Interviewer: The target is an extradiol ring-cleavage dioxygenase LigAB LigA subunit domain-containing protein from Gammaproteobacteria.

Target sequence: MSTLSQFINDLATNLKLQQDFLDDPAATMQSYGLQSHEIDAVLAGDKVKVEQLTGHAVLPVTFIFPAK

Starting nanobody, numbered sequentially along the chain: EVQLVESGGGVVQPGGSLRLSCAASGFTFSKHPMSWVRQAPGKGPEWVSWISGNGGLTFYADSVKGRFTISRDNSKNTLYLQMNSLRPEDTALYYCATDGSRSRGFGSSSQGTLVTVSS

Modelled complex:
């Protein structure tokens, strides 16, 4: 599972991470260990890149990535 | 000056639906991701959902996934939250937030729209 996949799963349940993400999304993702190209893809809303980076269709966790 | 004004809250029975709106002004709305946050009585703030500036990417808290839908209309500078299959535990003050959320009304503002789900 990629670091970006781990971040998305943690964000869905981790209150501290959620608060940090609301305050400064870029800094939070950087501190979590995400690379610049991953952070850029999320902030740009590039669904295709995020699905490619996470392997969205093969994620083993309960989080379902929005299809839109 | 940045302004975020929430509306659409009310009292509904469990299983009901509501649609919240957040009217934004004072900044370039389409360049900023937005979130919905809620605060239930006696509890800390809980993140509900997030949407990218262009609307192409959305994230949800597990507690609302499959029941709530975040959306935005950048031509109207408006953020929405469609809430379906409402439960009593969804009762909270709902407010919208952008980057820098803690400085813009996170836990300190009287703003927001109240949703009460009661049998």
């Amino acid at each position: 599972m990629s670091t970006l996949s781990q971040f998305i799963n943690d964000l869905a349940t981790n209150l501290k991470l959620q608060q940090d993400f609301l305050d400064d999304p870029a800094a939070t993702m950087q501190s979590y260990g995400l690379q610049s190209h991953e952070i850029d893809a999320v902030l740009a809303g590039d669904k295709v890149k995020v699905e490619q980076l996470t392997g969205h269709a093969v994620l083993p966790v309960t989080f379902i990535f929005p299809a839109k | 000056e940045v302004q975020l004004v929430e509306s659409g809250g009310g009292v509904v029975q469990p299983g009901g639906s509501l649609r919240l709106s957040c009217a934004a002004s004072g900044f370039t709305f389409s360049k900023h991701p937005m979130s919905w946050v809620r605060q239930a009585p006696g509890k800390g703030p809980e993140w509900v959902s997030w949407i990218s500036g262009n609307g192409g990417l959305t994230f949800y808290a597990d507690s609302v996934k499959g029941r709530f839908t975040i959306s935005r209309d950048n031509s109207k500078n408006t953020l929405y939250l469609q809430m379906n299959s409402l439960r009593p535990e969804d009762t909270a003050l709902y407010y919208c937030a952008t980057d820098g959320s803690r400085s813009r009304g996170f836990g300190s503002s009287s703003q927001g729209t109240l949703v009460t789900v009661s049998s």

All structures and outcomes here are computed predictions for the interface, not measurements.

The first round changes the binder's S to I at position 52, in CDR2. What happens?

Designer: S52 has no assignable contacts, because the starting design has no reliable placement on the target. The variant underperforms in silico. Its placement is also uncertain, so contacts cannot explain why.

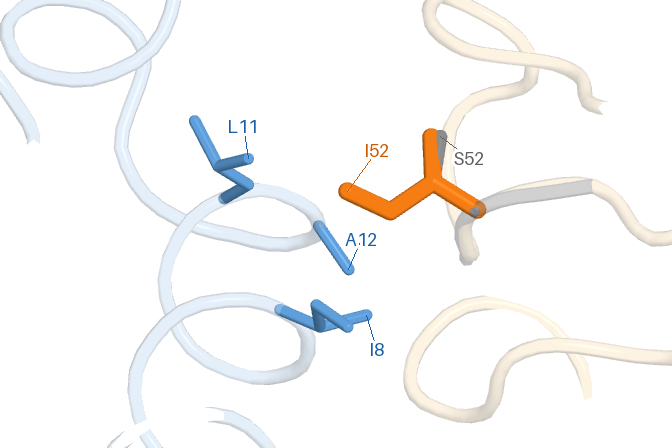
S to I at position 52 is shown near target I8, L11 and A12, with the old side chain gray, the new one orange and target residues blue. Dashes in these pictures mark polar contacts in a single prediction; a bond that most other predictions lack is treated as absent in the text.

Interviewer: What about W to I at position 50 with S to K at position 52?

Designer: Neither CDR2 residue has known partners yet. The pair is predicted to bind worse, still without a dependable pose, so the starting sequence remains the working design.

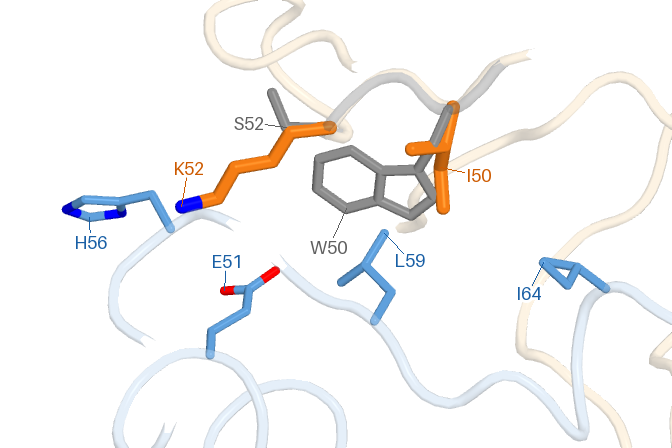
W to I at position 50 and S to K at position 52 appear with target E51, H56, L59 and I64.

Interviewer: And G to M at position 53, in CDR2, with A to I at position 97, in CDR3?

Designer: Again, the old contacts are unknown. This pair is predicted to boost binding and joins the working design. A credible pose emerges: M53 forms a backbone-to-backbone hydrogen bond with target L43 and rests against L43 and A44, while I97 grazes target L22. Added hydrophobic surface probably suits these nonpolar partners, though neither change can take the credit alone.

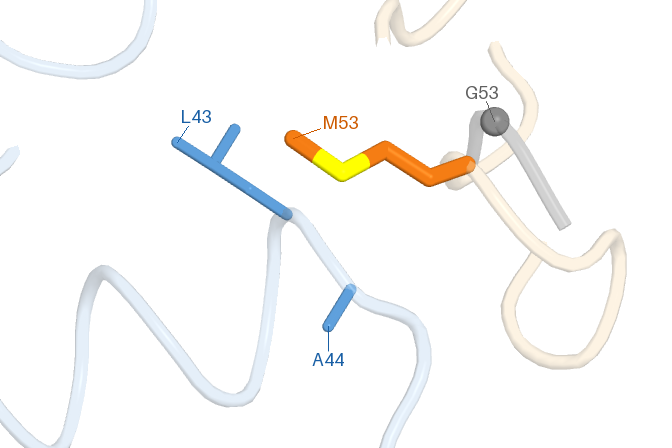
G to M at position 53 is shown with target L43 and A44.

Interviewer: How does N to R at position 54 fare?

Designer: N54, in CDR2, hydrogen-bonds to the backbone of target A44 and G45 and lies against G45. Arginine is predicted to diminish binding. The pose becomes uncertain, perhaps because a long, charged side chain fits poorly so close to the target backbone.

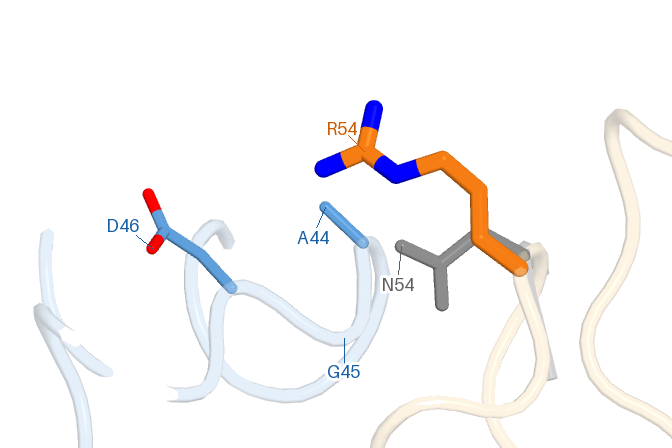
N to R at position 54 appears with target A44, G45 and D46.

Interviewer: What about S to W at position 52 with N to W at position 54?

Designer: S52 lightly brushes target V42 through G45, beside N54's hydrogen bonds. This variant is predicted to bind far worse and has no settled placement. Two large rings may crowd the loop away from the target.

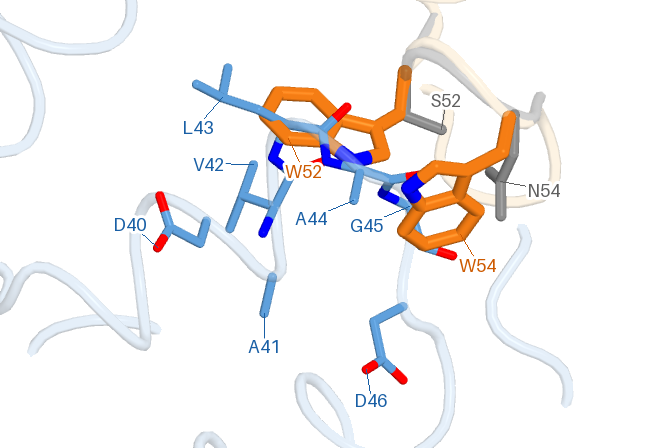
S to W at position 52 and N to W at position 54 are shown against target D40 through D46.

Interviewer: And S to I at position 52 with S to T at position 101?

Designer: S52 skims that same stretch, and S101, in CDR3, just reaches target D23. The pair underperforms badly in silico, leaving no trustworthy pose. Crowding at 52 is plausible, but the threonine's effect cannot be separated.

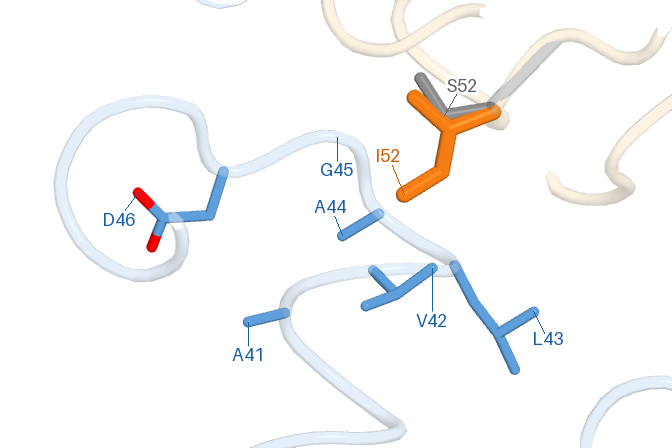
S to I at position 52 appears against target A41 through D46.

Interviewer: What of S to D at position 52 with R to S at position 102?

Designer: S52 sits by target V42 through G45, while R102, in CDR3, grazes target D23. Together the changes are predicted to diminish binding sharply. No reliable contacts remain to interpret, though burying a charge at 52 could be costly.

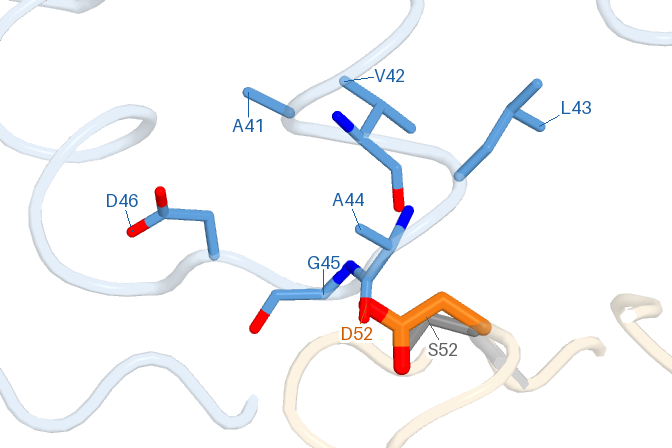
S to D at position 52 is shown with target A41 through D46.

Interviewer: How about N to L at position 54?

Designer: This replaces the asparagine bonded to target A44 and G45, and is predicted to bind much worse. The placement becomes doubtful. Leucine is similar in size, which suggests that asparagine's polarity or backbone preferences matter here.

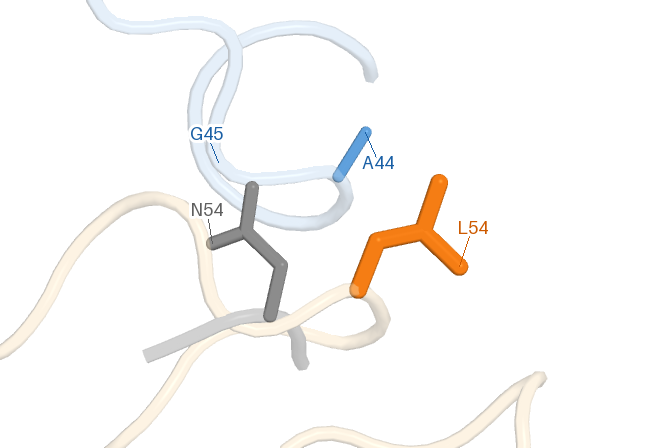
N to L at position 54 appears beside target A44 and G45.

Interviewer: And S to R at position 52, alone?

Designer: Serine makes only glancing contact with target V42 through G45. Arginine underperforms by a wide margin in silico, with no convincing pose. Light contact evidently need not mean spare room: this position may accept only a small residue.

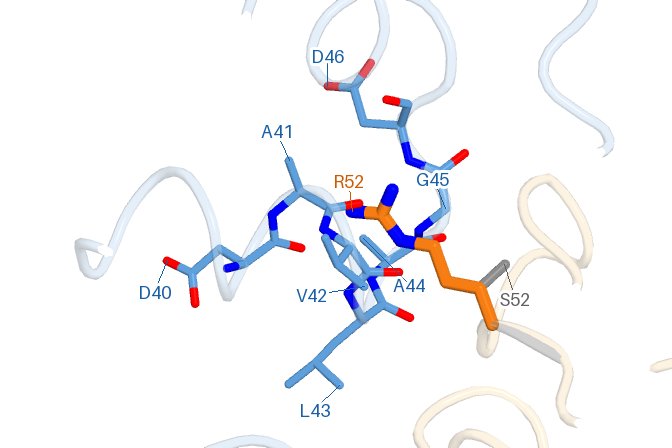
S to R at position 52 is drawn against target D40 through D46.

Interviewer: What does W to K at position 50 do?

Designer: W50 presses against target F21, V42 and L43. Lysine is predicted to diminish binding greatly. The pose is no longer reliable, probably because a flexible, charged chain cannot replace a broad ring on this hydrophobic patch.

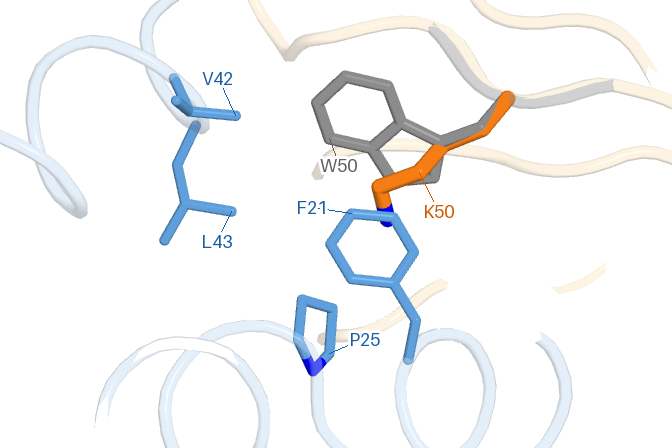
W to K at position 50 appears with target F21, P25, V42 and L43.

Interviewer: What about S to N at position 52 with G to W at position 56?

Designer: S52 brushes target V42 through G45, and G56, also in CDR2, just reaches target G45 and K47. The combination is predicted to bind far worse. Its placement is unresolved, and this round cannot say which change is responsible.

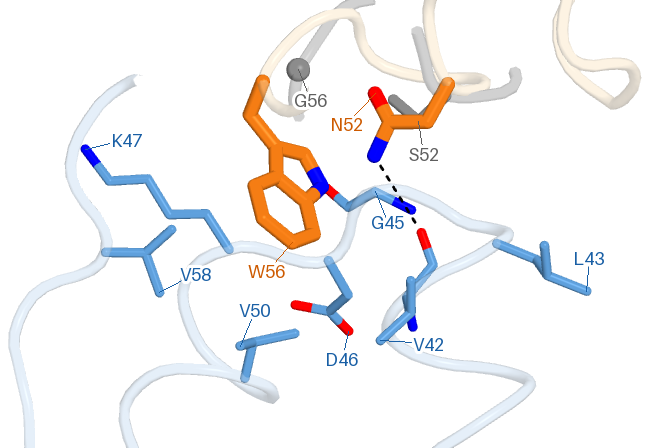
S to N at position 52 and G to W at position 56 are shown with target residues including V42, G45, K47 and V50.

Interviewer: And R to Y at position 102?

Designer: R102 has only slight contact with target D23. Predicted binding is essentially unchanged. Tyrosine lies against target L22 and D23, but the added contact brings no clear benefit, so the working design keeps arginine.

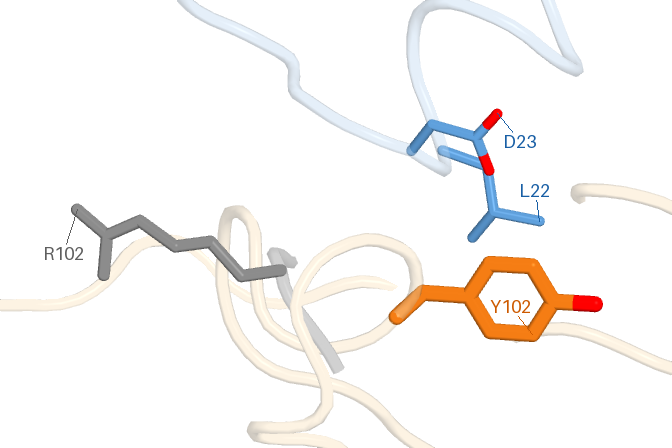
R to Y at position 102 appears beside target L22 and D23.

Interviewer: How does G to Y at position 105 fare?

Designer: This framework glycine has no consistent target contact. Tyrosine outperforms it in silico and is carried forward. It has no consistent contact either, and binder F59 loses its packing against target F65, so the contacts do not explain the gain.

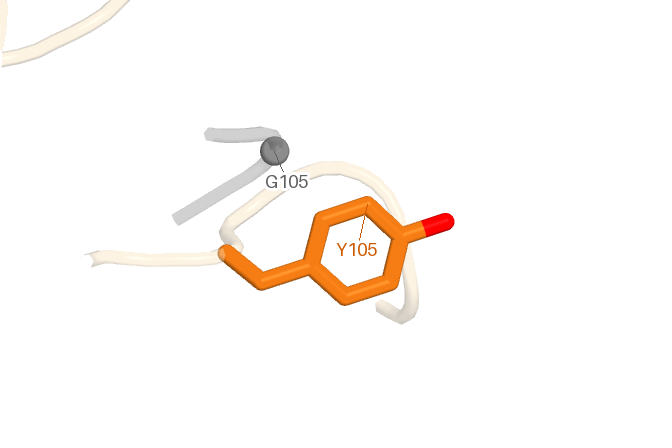
G to Y at position 105 is shown with no target residue close enough to draw.

Interviewer: What about G to W at position 56 by itself?

Designer: G56 only skims target G45 and K47. The variant is predicted to bind far better and becomes the working design. W56 spreads across target G45, K47, V50 and E51, plausibly covering the valine and the nonpolar stems of the charged residues. That points to N52 as the problem in the earlier pairing, although Y105 is now present too.

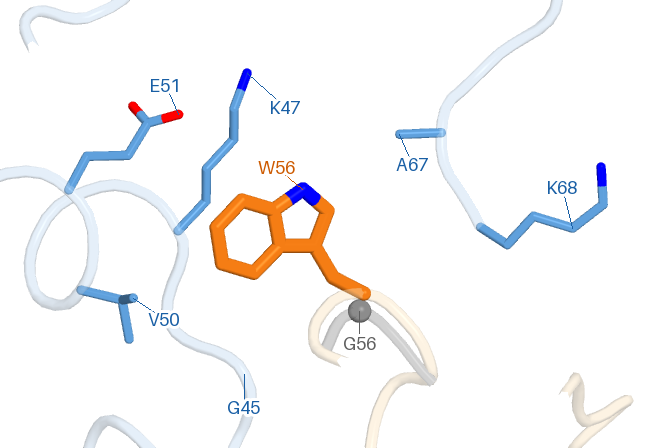
G to W at position 56 appears with target residues including G45, K47, V50 and E51.

Interviewer: And W to Q at position 56 with L to Y at position 57?

Designer: W56 covers the patch just described, and its CDR2 neighbor L57 rests on target V42 and V50. The pair underperforms heavily in silico and lacks a dependable pose. Losing the tryptophan, enlarging residue 57, or both could be responsible.

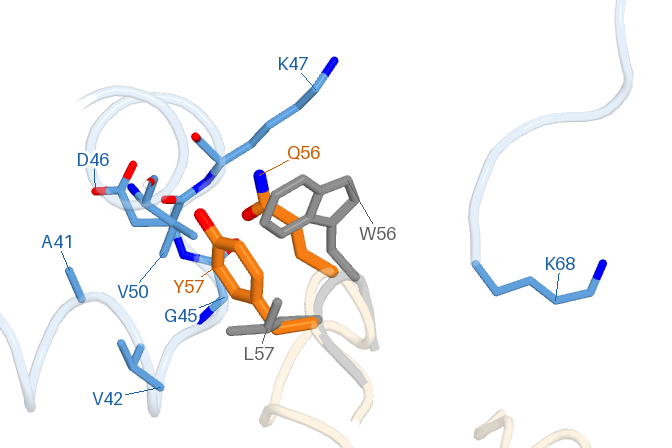
W to Q at position 56 and L to Y at position 57 are drawn with target residues including V42, G45, K47 and V50.

Interviewer: What about L to F at position 57 with I to A at position 97?

Designer: L57 contacts target V42 and V50, and I97 now sits against target L22. This variant is predicted to bind much worse. F57 touches target V42, G45, V50 and F63, while A97 has no steady partner. Binder W56 loses target V50 and E51, and binder F59 trades target V42 for F63. The larger ring may displace its neighbors while alanine gives up a hydrophobic contact, but their shares are unknown.

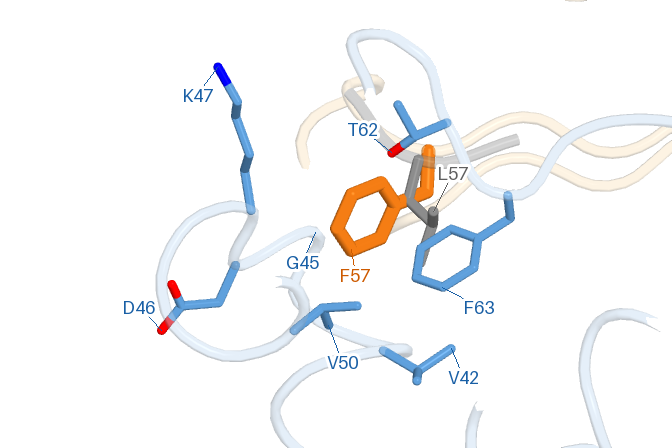
L to F at position 57 appears with target residues including V42, G45, V50 and F63.

Interviewer: Which design comes out best overall?

Designer: The one carrying M53, W56, I97 and Y105. It has a confidently modelled interface and is predicted to bind far better than the start.

Its sequence: EVQLVESGGGVVQPGGSLRLSCAASGFTFSKHPMSWVRQAPGKGPEWVSWISMNGWLTFYADSVKGRFTISRDNSKNTLYLQMNSLRPEDTALYYCITDGSRSRYFGSSSQGTLVTVSS

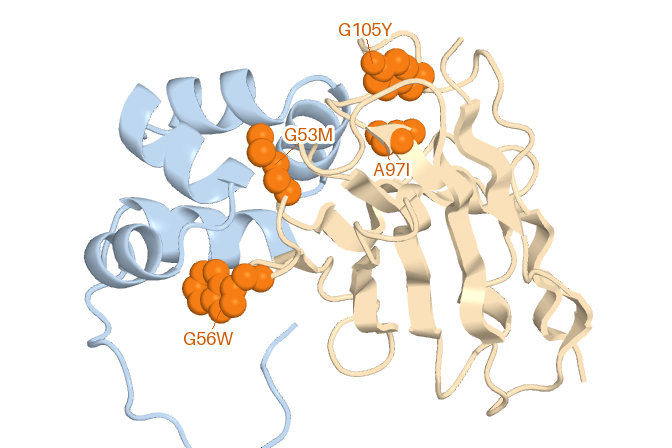
The final complex shows the target in pale blue and the binder in pale orange, with side chains that differ from the start as orange spheres.

Interviewer: What does this target want from a binder?

Designer: The predictions favor a largely hydrophobic face centered on CDR2. They favor an aromatic W50 over target F21, V42 and L43, a broad W56 over target G45, K47, V50 and E51, and a compact, polar N54 at the backbone of target A44 and G45. Nonpolar M53 on target L43 and A44, L57 on target V42 and V50, and I97 on target L22 also seem suitable, though their evidence comes from paired changes.

Other modelled contacts extend this face. Binder W47 and F59 meet target L11 and F21, binder P33 meets target L43, and binder V37 meets target L22. Binder D62 hydrogen-bonds to target A12, and binder S101 to target L22 and D23.

The predictions also favor keeping the small serine at 52, since every variant replacing it underperforms. They argue against lysine at 50 and arginine or leucine at 54, and, less certainly, against aromatic rings at 57.